Client: My target is the HTH-type transcriptional regulator IscR from Novimethylophilus sp.

Target sequence: MLISRTSQYAIQAMIYIGMQKEGVCAMNSEIASQIGLPPKYLAKVLQILCRGGLLVSQRGRYGGFSLREPSEDINLLKVLSIIEGREFREDCLLGLKQCEDKTACPVHQEWGAIRTEIAEMLRSQNLATFAIAVGEGKYRLTDVSLGTGRT

Starting minibinder, 73 residues: SKKNPLRNHKLIRKLIKKAQKKILKFIKKQIKKRKDKGDKKMLRRIKDYLRKKMDDFIDKKEVERLIKIIEKA

Structure prediction before any mutation:
Amino acid sequence: MLISRTSQYAIQAMIYIGMQKEGVCAMNSEIASQIGLPPKYLAKVLQILCRGGLLVSQRGRYGGFSLREPSEDINLLKVLSIIEGREFREDCLLGLKQCEDKTACPVHQEWGAIRTEIAEMLRSQNLATFAIAVGEGKYRLTDVSLGTGRT
Amino acid sequence: SKKNPLRNHKLIRKLIKKAQKKILKFIKKQIKKRKDKGDKKMLRRIKDYLRKKMDDFIDKKEVERLIKIIEKA
Repeated sequence: MLISRTSQYAIQAMIYIGMQKEGVCAMNSEIASQIGLPPKYLAKVLQILCRGGLLVSQRGRYGGFSLREPSEDINLLKVLSIIEGREFREDCLLGLKQCEDKTACPVHQEWGAIRTEIAEMLRSQNLATFAIAVGEGKYRLTDVSLGTGRT
Repeated sequence: SKKNPLRNHKLIRKLIKKAQKKILKFIKKQIKKRKDKGDKKMLRRIKDYLRKKMDDFIDKKEVERLIKIIEKA
């Protein structure tokens, strides 16, 4: 399975949302600006994450998106699985609708070991790890990153 | 100066690139096997996959290099 561009943006969005203070939602436009992604494209990604049970969407003045679960309970493999769906766990590497003879295909057999390695890499990383690093002041704040003191 | 408050995106990008490197290394191994066997059908399938998925890979230069290897076969 390939880690798609959509999954890459979903992971970035999830981390940004998880960095917000408890009870604070992030708006689609705010997230899109921070990630550098068109707002309409991000909206589709966030809807998938909501349907997958990782995000809650709220309307209104203080609305936006927030995590449904604590950030420490959300690993990157969970995010990937929701975006890529069932095909991530069961598909041939090449993404063919009809994987040729699965039992005789060396690509399919050897891929399983590689998929397991990638899954372990992603499962060992959760959203709280990155949020903790920001909370400890190890990363630049938005106002510092502007460099000129202008907003 | 950097404007990105998500300094973590570089770390996440490196993780994703590392995972994708495992995928590309495996594909490179398969290209070599199929070239040695003269399996032109599978080489074409691998090339078509790489072209279709080019935008998903962070290391686009490596994808291009692999496609060129197939085209020389």

How does the design sit?

Consultant: The structures, and every gain, loss or tie, are computed rather than measured. The binder's first helix runs along the target's Phe130, Met121, Ile118 and Trp111, with salt bridges to target Glu117 and Glu110. Its second helix meets the target's Leu93, Leu94 and N-terminal segment. Each variant changes the binder and is compared with the template, the best design so far.

Client: Take proline in place of Leu11 and phenylalanine in place of Tyr49. Leu11 rests on target Tyr139, and Tyr49 on target Leu93 and Leu94. What is the predicted effect on binding?

Consultant: None. Pro11 only grazes target Phe130, while Phe49 keeps both leucines, suggesting that the ring matters more than its hydroxyl. The template stays.

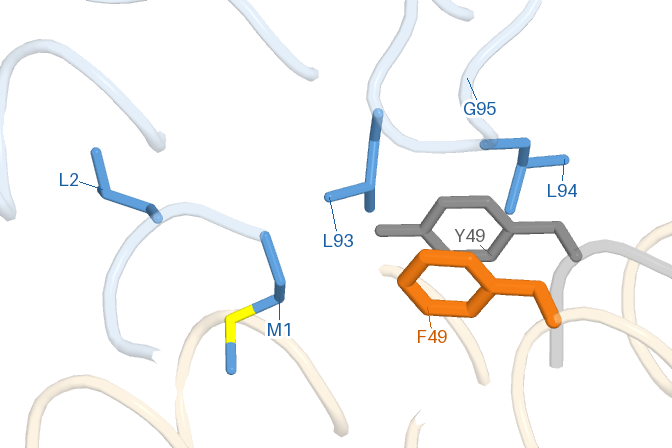
Phenylalanine in place of Tyr49 near target Leu93 and Leu94, with the old side chain gray, the new one orange and target residues blue. These views use one predicted model apiece and draw its polar contacts as dashes; the discussion ignores those that don't recur across predictions.

Client: Try asparagine in place of Ser1 and threonine in place of Lys3, neither of which has a steady target contact. Does predicted binding rise?

Consultant: No, it stays flat. The new residues find no lasting partner either, which probably explains the tie.

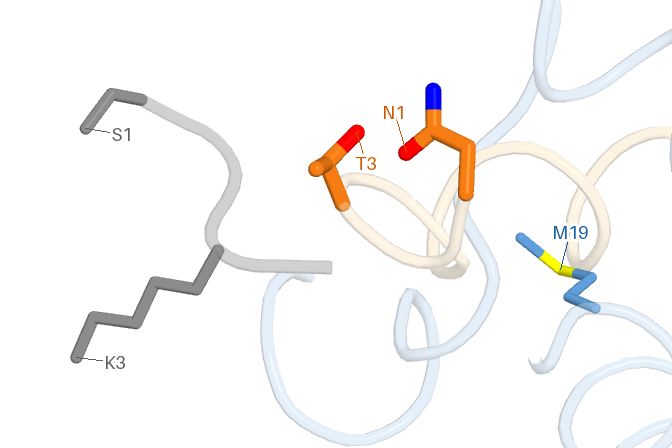
Asparagine in place of Ser1 and threonine in place of Lys3, with target Met19 and the old binder overlaid on the new pose.

Client: Lys53 lies against target Leu2. Does methionine in place of Lys53 make a better or worse predicted binder?

Consultant: Neither; it stays comparable. Met53 lies against target Met1 instead, apparently trading one greasy contact for another.

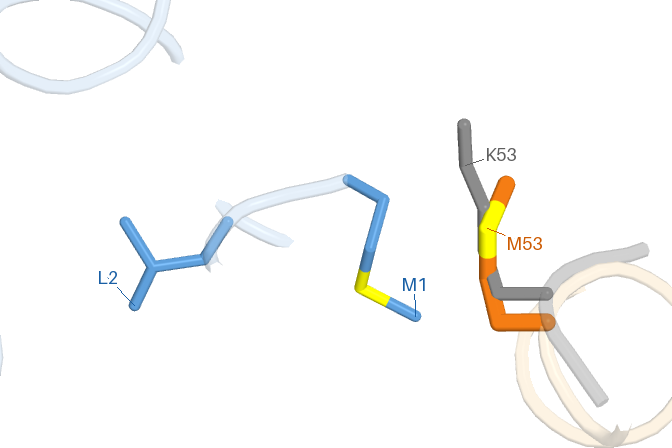
Methionine in place of Lys53, beside target Met1 and Leu2.

Client: Leu15 only brushes target Leu76, Met121, Leu122 and Gln125. Is phenylalanine in place of Leu15 expected to weaken or strengthen the association?

Consultant: To strengthen it. The ring settles against all of those residues and target Phe130 too. It likely fills a mostly hydrophobic hollow that leucine leaves partly empty. This becomes the template.

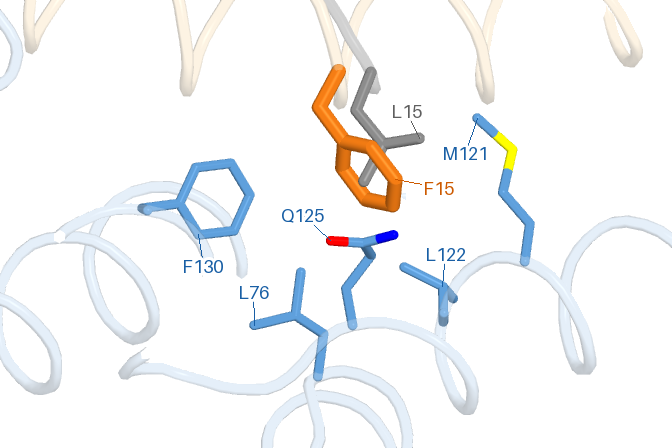
Phenylalanine in place of Leu15, among target Leu76, Met121, Leu122, Gln125 and Phe130.

Client: Consider asparagine in place of Phe15, in that hollow, with leucine in place of Ala19, which touches target Met121. Better or worse than the template?

Consultant: Far worse, by prediction. The binder cannot be placed reliably, so there are no contacts to interpret. A small polar residue may suit the hollow poorly, and leucine may crowd the helix face, but the effects cannot be separated.

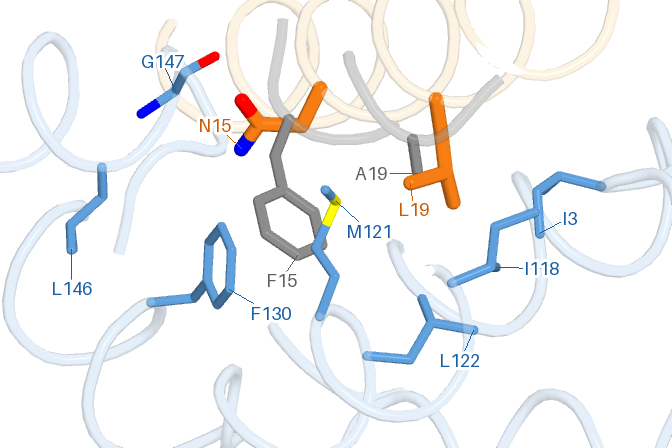
Asparagine in place of Phe15 and leucine in place of Ala19, with target Ile118, Met121 and Phe130.

Client: Does leucine in place of Phe15, with asparagine in place of Asp36, strengthen predicted binding? Phe15 sits in the hollow, and Asp36 has no steady partner.

Consultant: No, binding is predicted to weaken. Leu15 retains only target Met121, and Asn36 stays unengaged. Losing the ring is the likely cause, since this reverses the earlier gain.

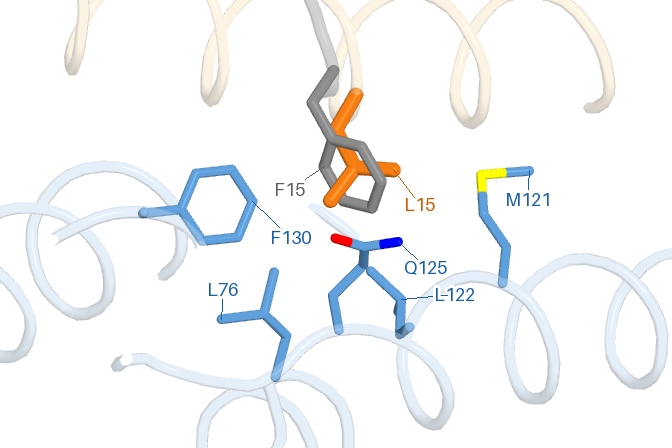
Leucine in place of Phe15, near target Leu76, Met121 and Phe130.

Client: Now phenylalanine in place of Leu11 and isoleucine in place of Phe15. Both template residues touch target Phe130. A verdict on the predicted effect?

Consultant: Decline. Phe11 keeps that contact and adds target Ala133, but Ile15 merely skims target Leu76, Met121 and Gln125. A ring one turn away seems not to compensate for an underfilled hollow.

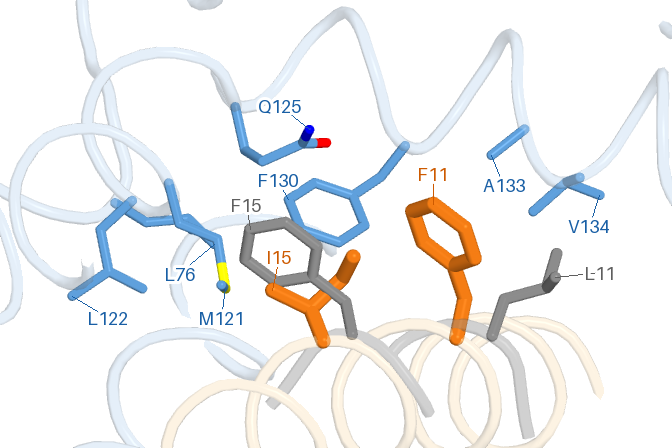
Phenylalanine in place of Leu11 and isoleucine in place of Phe15, near target Met121, Phe130 and Ala133.

Client: Pro5 has no steady contact, and Leu6 just grazes target Arg150. With threonine in place of Pro5 and valine in place of Leu6, does predicted binding rise?

Consultant: No, it holds level. Thr5 hydrogen-bonds to target Gln34, while Val6 has no regular partner. A hydrogen bond at the edge may gain little over one to water.

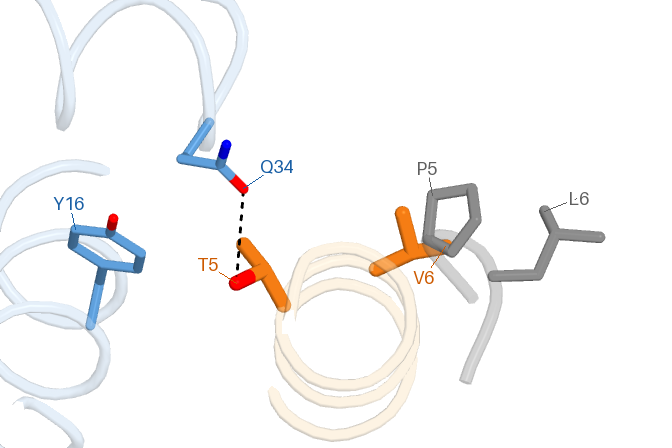
Threonine in place of Pro5 and valine in place of Leu6, near target Tyr16 and Gln34, with the old binder overlaid on the new pose.

Client: Next, asparagine in place of Arg34 and isoleucine in place of Asp56. Arg34 brushes target Pro106 and Val107. Asp56 touches target Leu2 and Ser4 and hydrogen-bonds to the target's Arg5 backbone and, through its own backbone, to Gln8. A better or worse binder?

Consultant: A much worse one, as modelled. Asn34 loses touch, Ile56 keeps only target Leu2, and binder Gln20 loses its hydrogen bond to the backbone of target Ile3. Isoleucine's side chain cannot hydrogen-bond, which makes it the likelier cause, though neither change is isolated.

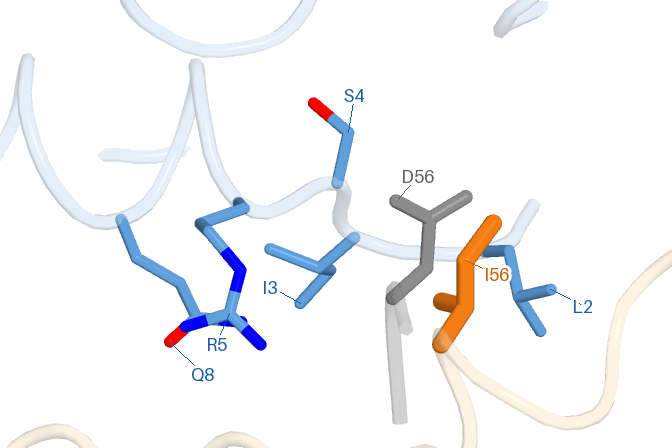
Isoleucine in place of Asp56, beside target Leu2, Ser4, Arg5 and Gln8.

Client: What of leucine in place of Ile12 and glutamate in place of Ile23? Ile12 contacts target Ile15 and Phe130; Ile23 contacts target Leu2, Leu93, Trp111 and Ile118. Does the pair weaken or strengthen the predicted association?

Consultant: It strengthens it, and both changes enter the template. Leu12 meets target Ile11 and Phe130, and Glu23 keeps all its predecessor's partners except Ile118. The binder shifts, letting its Asn8 hydrogen-bond to the backbone of target Phe130. That may help, but the contacts do not explain a charge suiting such greasy surroundings, and neither change can be credited alone.

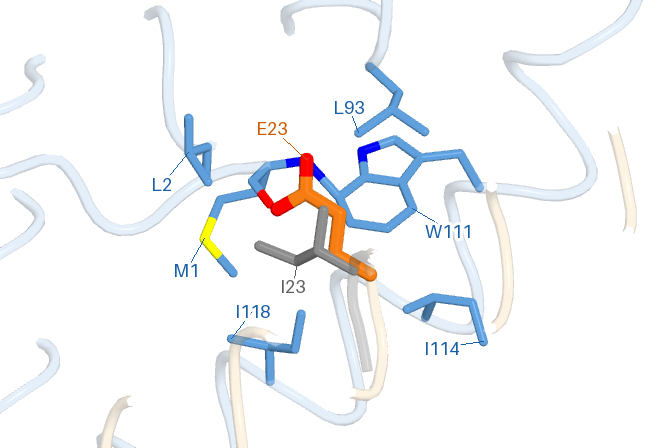
Glutamate in place of Ile23, near target Leu2, Leu93, Trp111 and Ile118.

Client: Pro5 now rests on target Tyr16, and Ile46 on target Leu94. Would isoleucine in place of Pro5, with phenylalanine in place of Ile46, bind better or worse than the template?

Consultant: Better, by prediction, so both are carried forward. Each keeps its partner, while binder Asn4 gains contact with target Ala133 and a hydrogen bond to the backbone of target Val134. A better-seated helix start or fuller cover of Leu94 could be responsible.

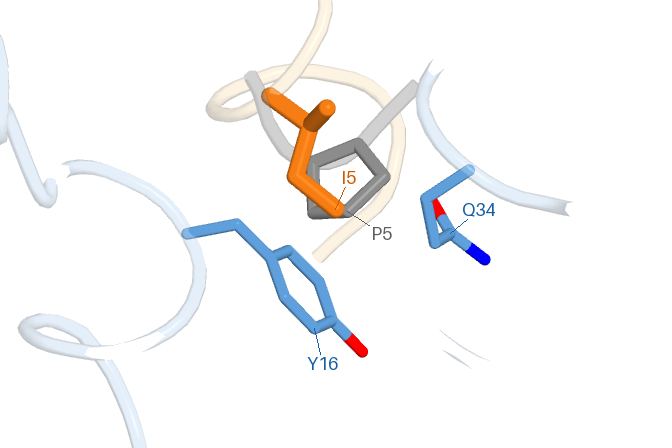
Isoleucine in place of Pro5, near target Tyr16 and Gln34.

Client: Gln20 hydrogen-bonds to the backbone of target Ile3. Does asparagine in place of Gln20 strengthen predicted binding?

Consultant: No, it is predicted to become far weaker. Asn20 keeps that bond and touches target Leu2 and Ile3, but binder Asn4 and Asn8 lose hydrogen bonds to the backbone of target Val134 and Phe130, respectively. Perhaps the shorter side chain reaches its partner only at a cost further along the helix.

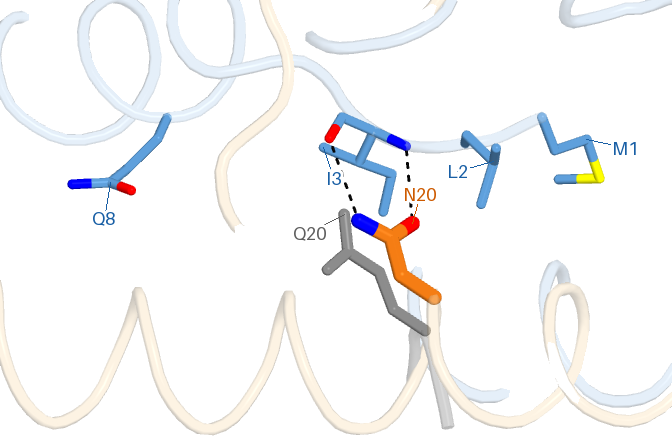
Asparagine in place of Gln20, beside target Leu2 and Ile3.

Client: Phe26 lies against target Leu93, Glu110, Trp111 and Ile114. What is predicted for lysine in place of Phe26?

Consultant: Decline. Lys26 loses Leu93, keeps the others and forms no salt bridge with Glu110. A flexible, charged chain probably covers this largely hydrophobic patch less well than a ring.

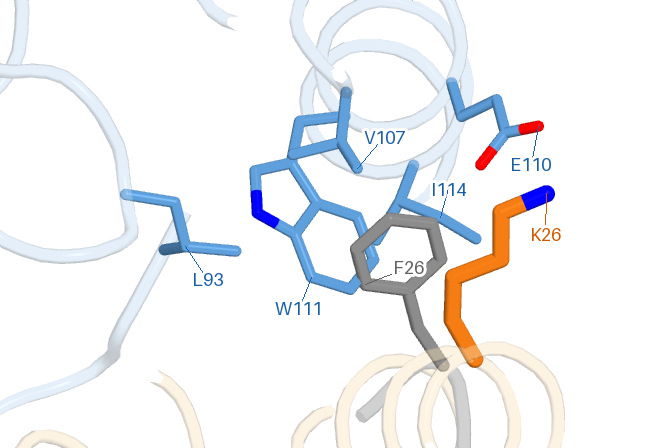
Lysine in place of Phe26, near target Leu93, Glu110, Trp111 and Ile114.

Client: Take valine in place of Phe15, in the hollow, and asparagine in place of Asp56, which hydrogen-bonds to the target's N-terminal segment. Does predicted binding rise?

Consultant: No, it falls. Asn56 preserves the aspartate's contacts, whereas Val15 reaches only target Gln125 and Phe130, and binder Asn4 and Ile5 lose their partners. This points to the smaller residue at 15, without showing that losing the charge at 56 is harmless.

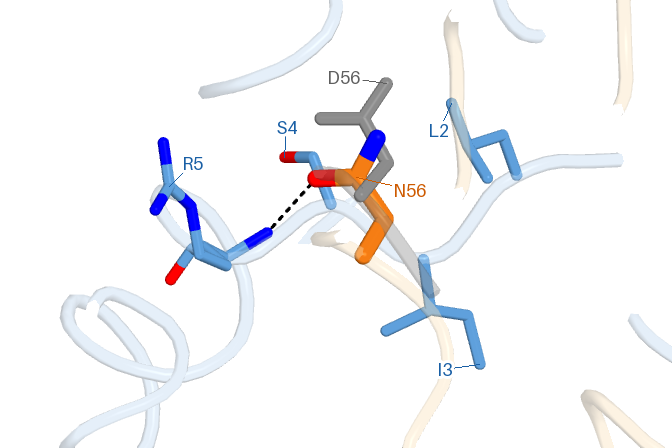
Asparagine in place of Asp56, beside target Leu2, Ser4 and Arg5.

Client: Back to Gln20 and its bond to the backbone of target Ile3. Does glutamate in place of Gln20 make a better or worse binder?

Consultant: A far worse one, as computed. Glu20 touches target Met1 but loses that bond, and binder Asn4 and Asn8 lose hydrogen bonds to the target backbone too. Glutamate has the length but no side-chain hydrogen-bond donor. Together with the asparagine result, this suggests that both reach and a neutral amide matter.

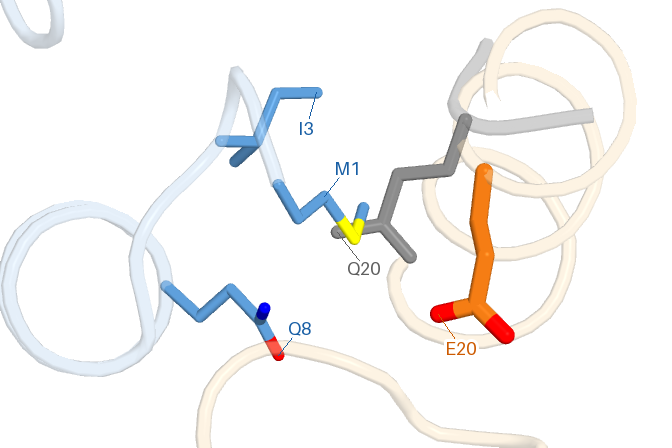
Glutamate in place of Gln20, near target Met1, Ile3 and Gln8.

Client: Phe46 and Tyr49 both cover target Leu94, and Tyr49 also target Leu93. Would histidine in place of Phe46, with tryptophan in place of Tyr49, weaken or strengthen the association?

Consultant: It is predicted to weaken it greatly. His46 touches both leucines and hydrogen-bonds to the Leu93 backbone, but Trp49 leaves them for target Leu2, and the binder shifts. Added polarity at 46, added bulk at 49, or both may spoil the fit.

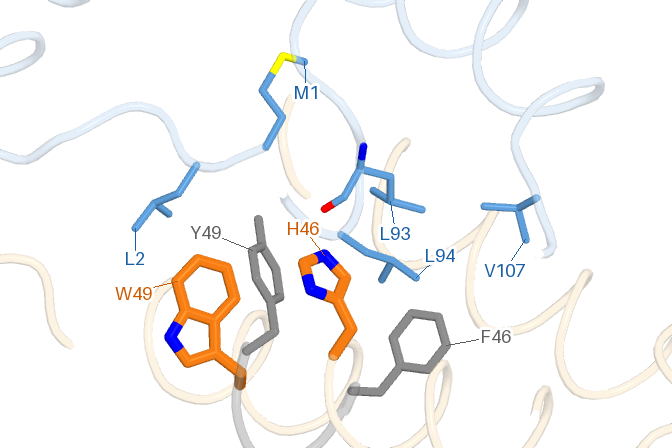
Histidine in place of Phe46 and tryptophan in place of Tyr49, near target Leu2, Leu93 and Leu94.

Client: Ala19 touches target Met121. Would proline in place of Ala19 bind better or worse than the template?

Consultant: Far worse, by prediction. Pro19 adds target Ile3 and Ile118, yet binder Asn4 loses its hold on target Ala133 and Val134, and binder Asn8 no longer nestles against target Phe130. Proline lacks the backbone hydrogen a helix needs and probably strains this one midway.

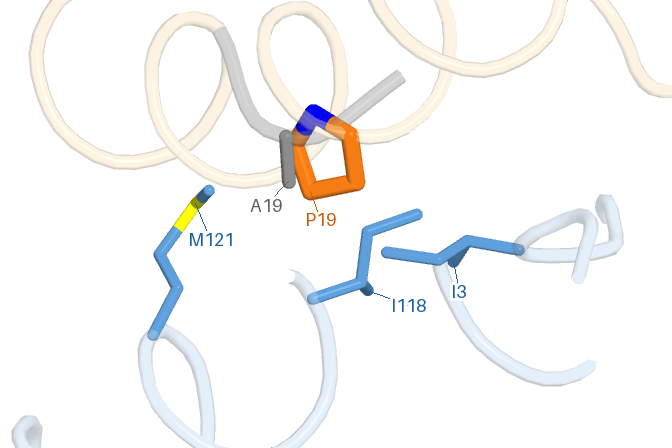
Proline in place of Ala19, near target Ile3, Ile118 and Met121.

Client: Which design is best overall?

Consultant: The template carrying Ile5, Leu12, Phe15, Glu23 and Phe46. It is predicted to bind far better than the start, with a confidently modelled interface.

Final sequence: SKKNILRNHKLLRKFIKKAQKKELKFIKKQIKKRKDKGDKKMLRRFKDYLRKKMDDFIDKKEVERLIKIIEKA

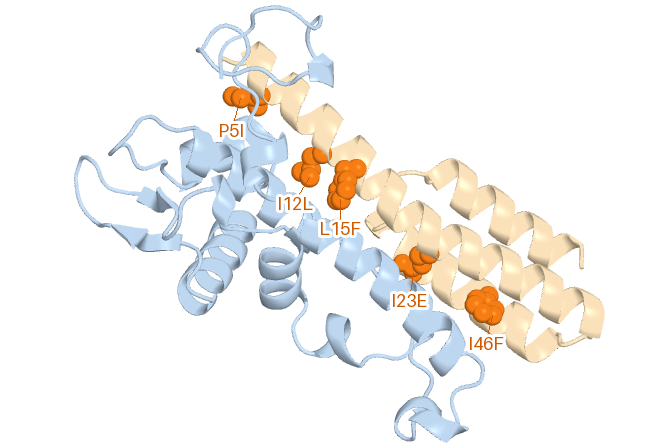
The final complex, with the target pale blue, the binder pale orange and side chains that differ from the start as orange spheres.

Client: So what does this target want from a binder?

Consultant: The predictions favor an unbroken first helix with phenylalanine at 15, filling the hollow around target Met121 and Phe130, and at 26, against target Leu93 and Trp111. Between them they favor alanine at 19 and glutamine at 20, bonded to the backbone of target Ile3. Binder Asn4 and Asn8 hydrogen-bond to the backbone of the target's 130 to 134 stretch, and several losing variants disturb them.

On the second helix, they favor phenylalanine at 46 and tyrosine or phenylalanine at 49 over the target's Leu93 and Leu94 patch, and a hydrogen-bonding side chain such as aspartate at 56. That evidence comes from paired changes, as does the support for binder Ile5, Leu12 and Glu23. Binder positions 1, 3 and 53 look tolerant.

They disfavor smaller residues at 15, proline at 19, asparagine or glutamate at 20 and lysine at 26, and, less certainly, isoleucine at 56 and histidine at 46 combined with tryptophan at 49.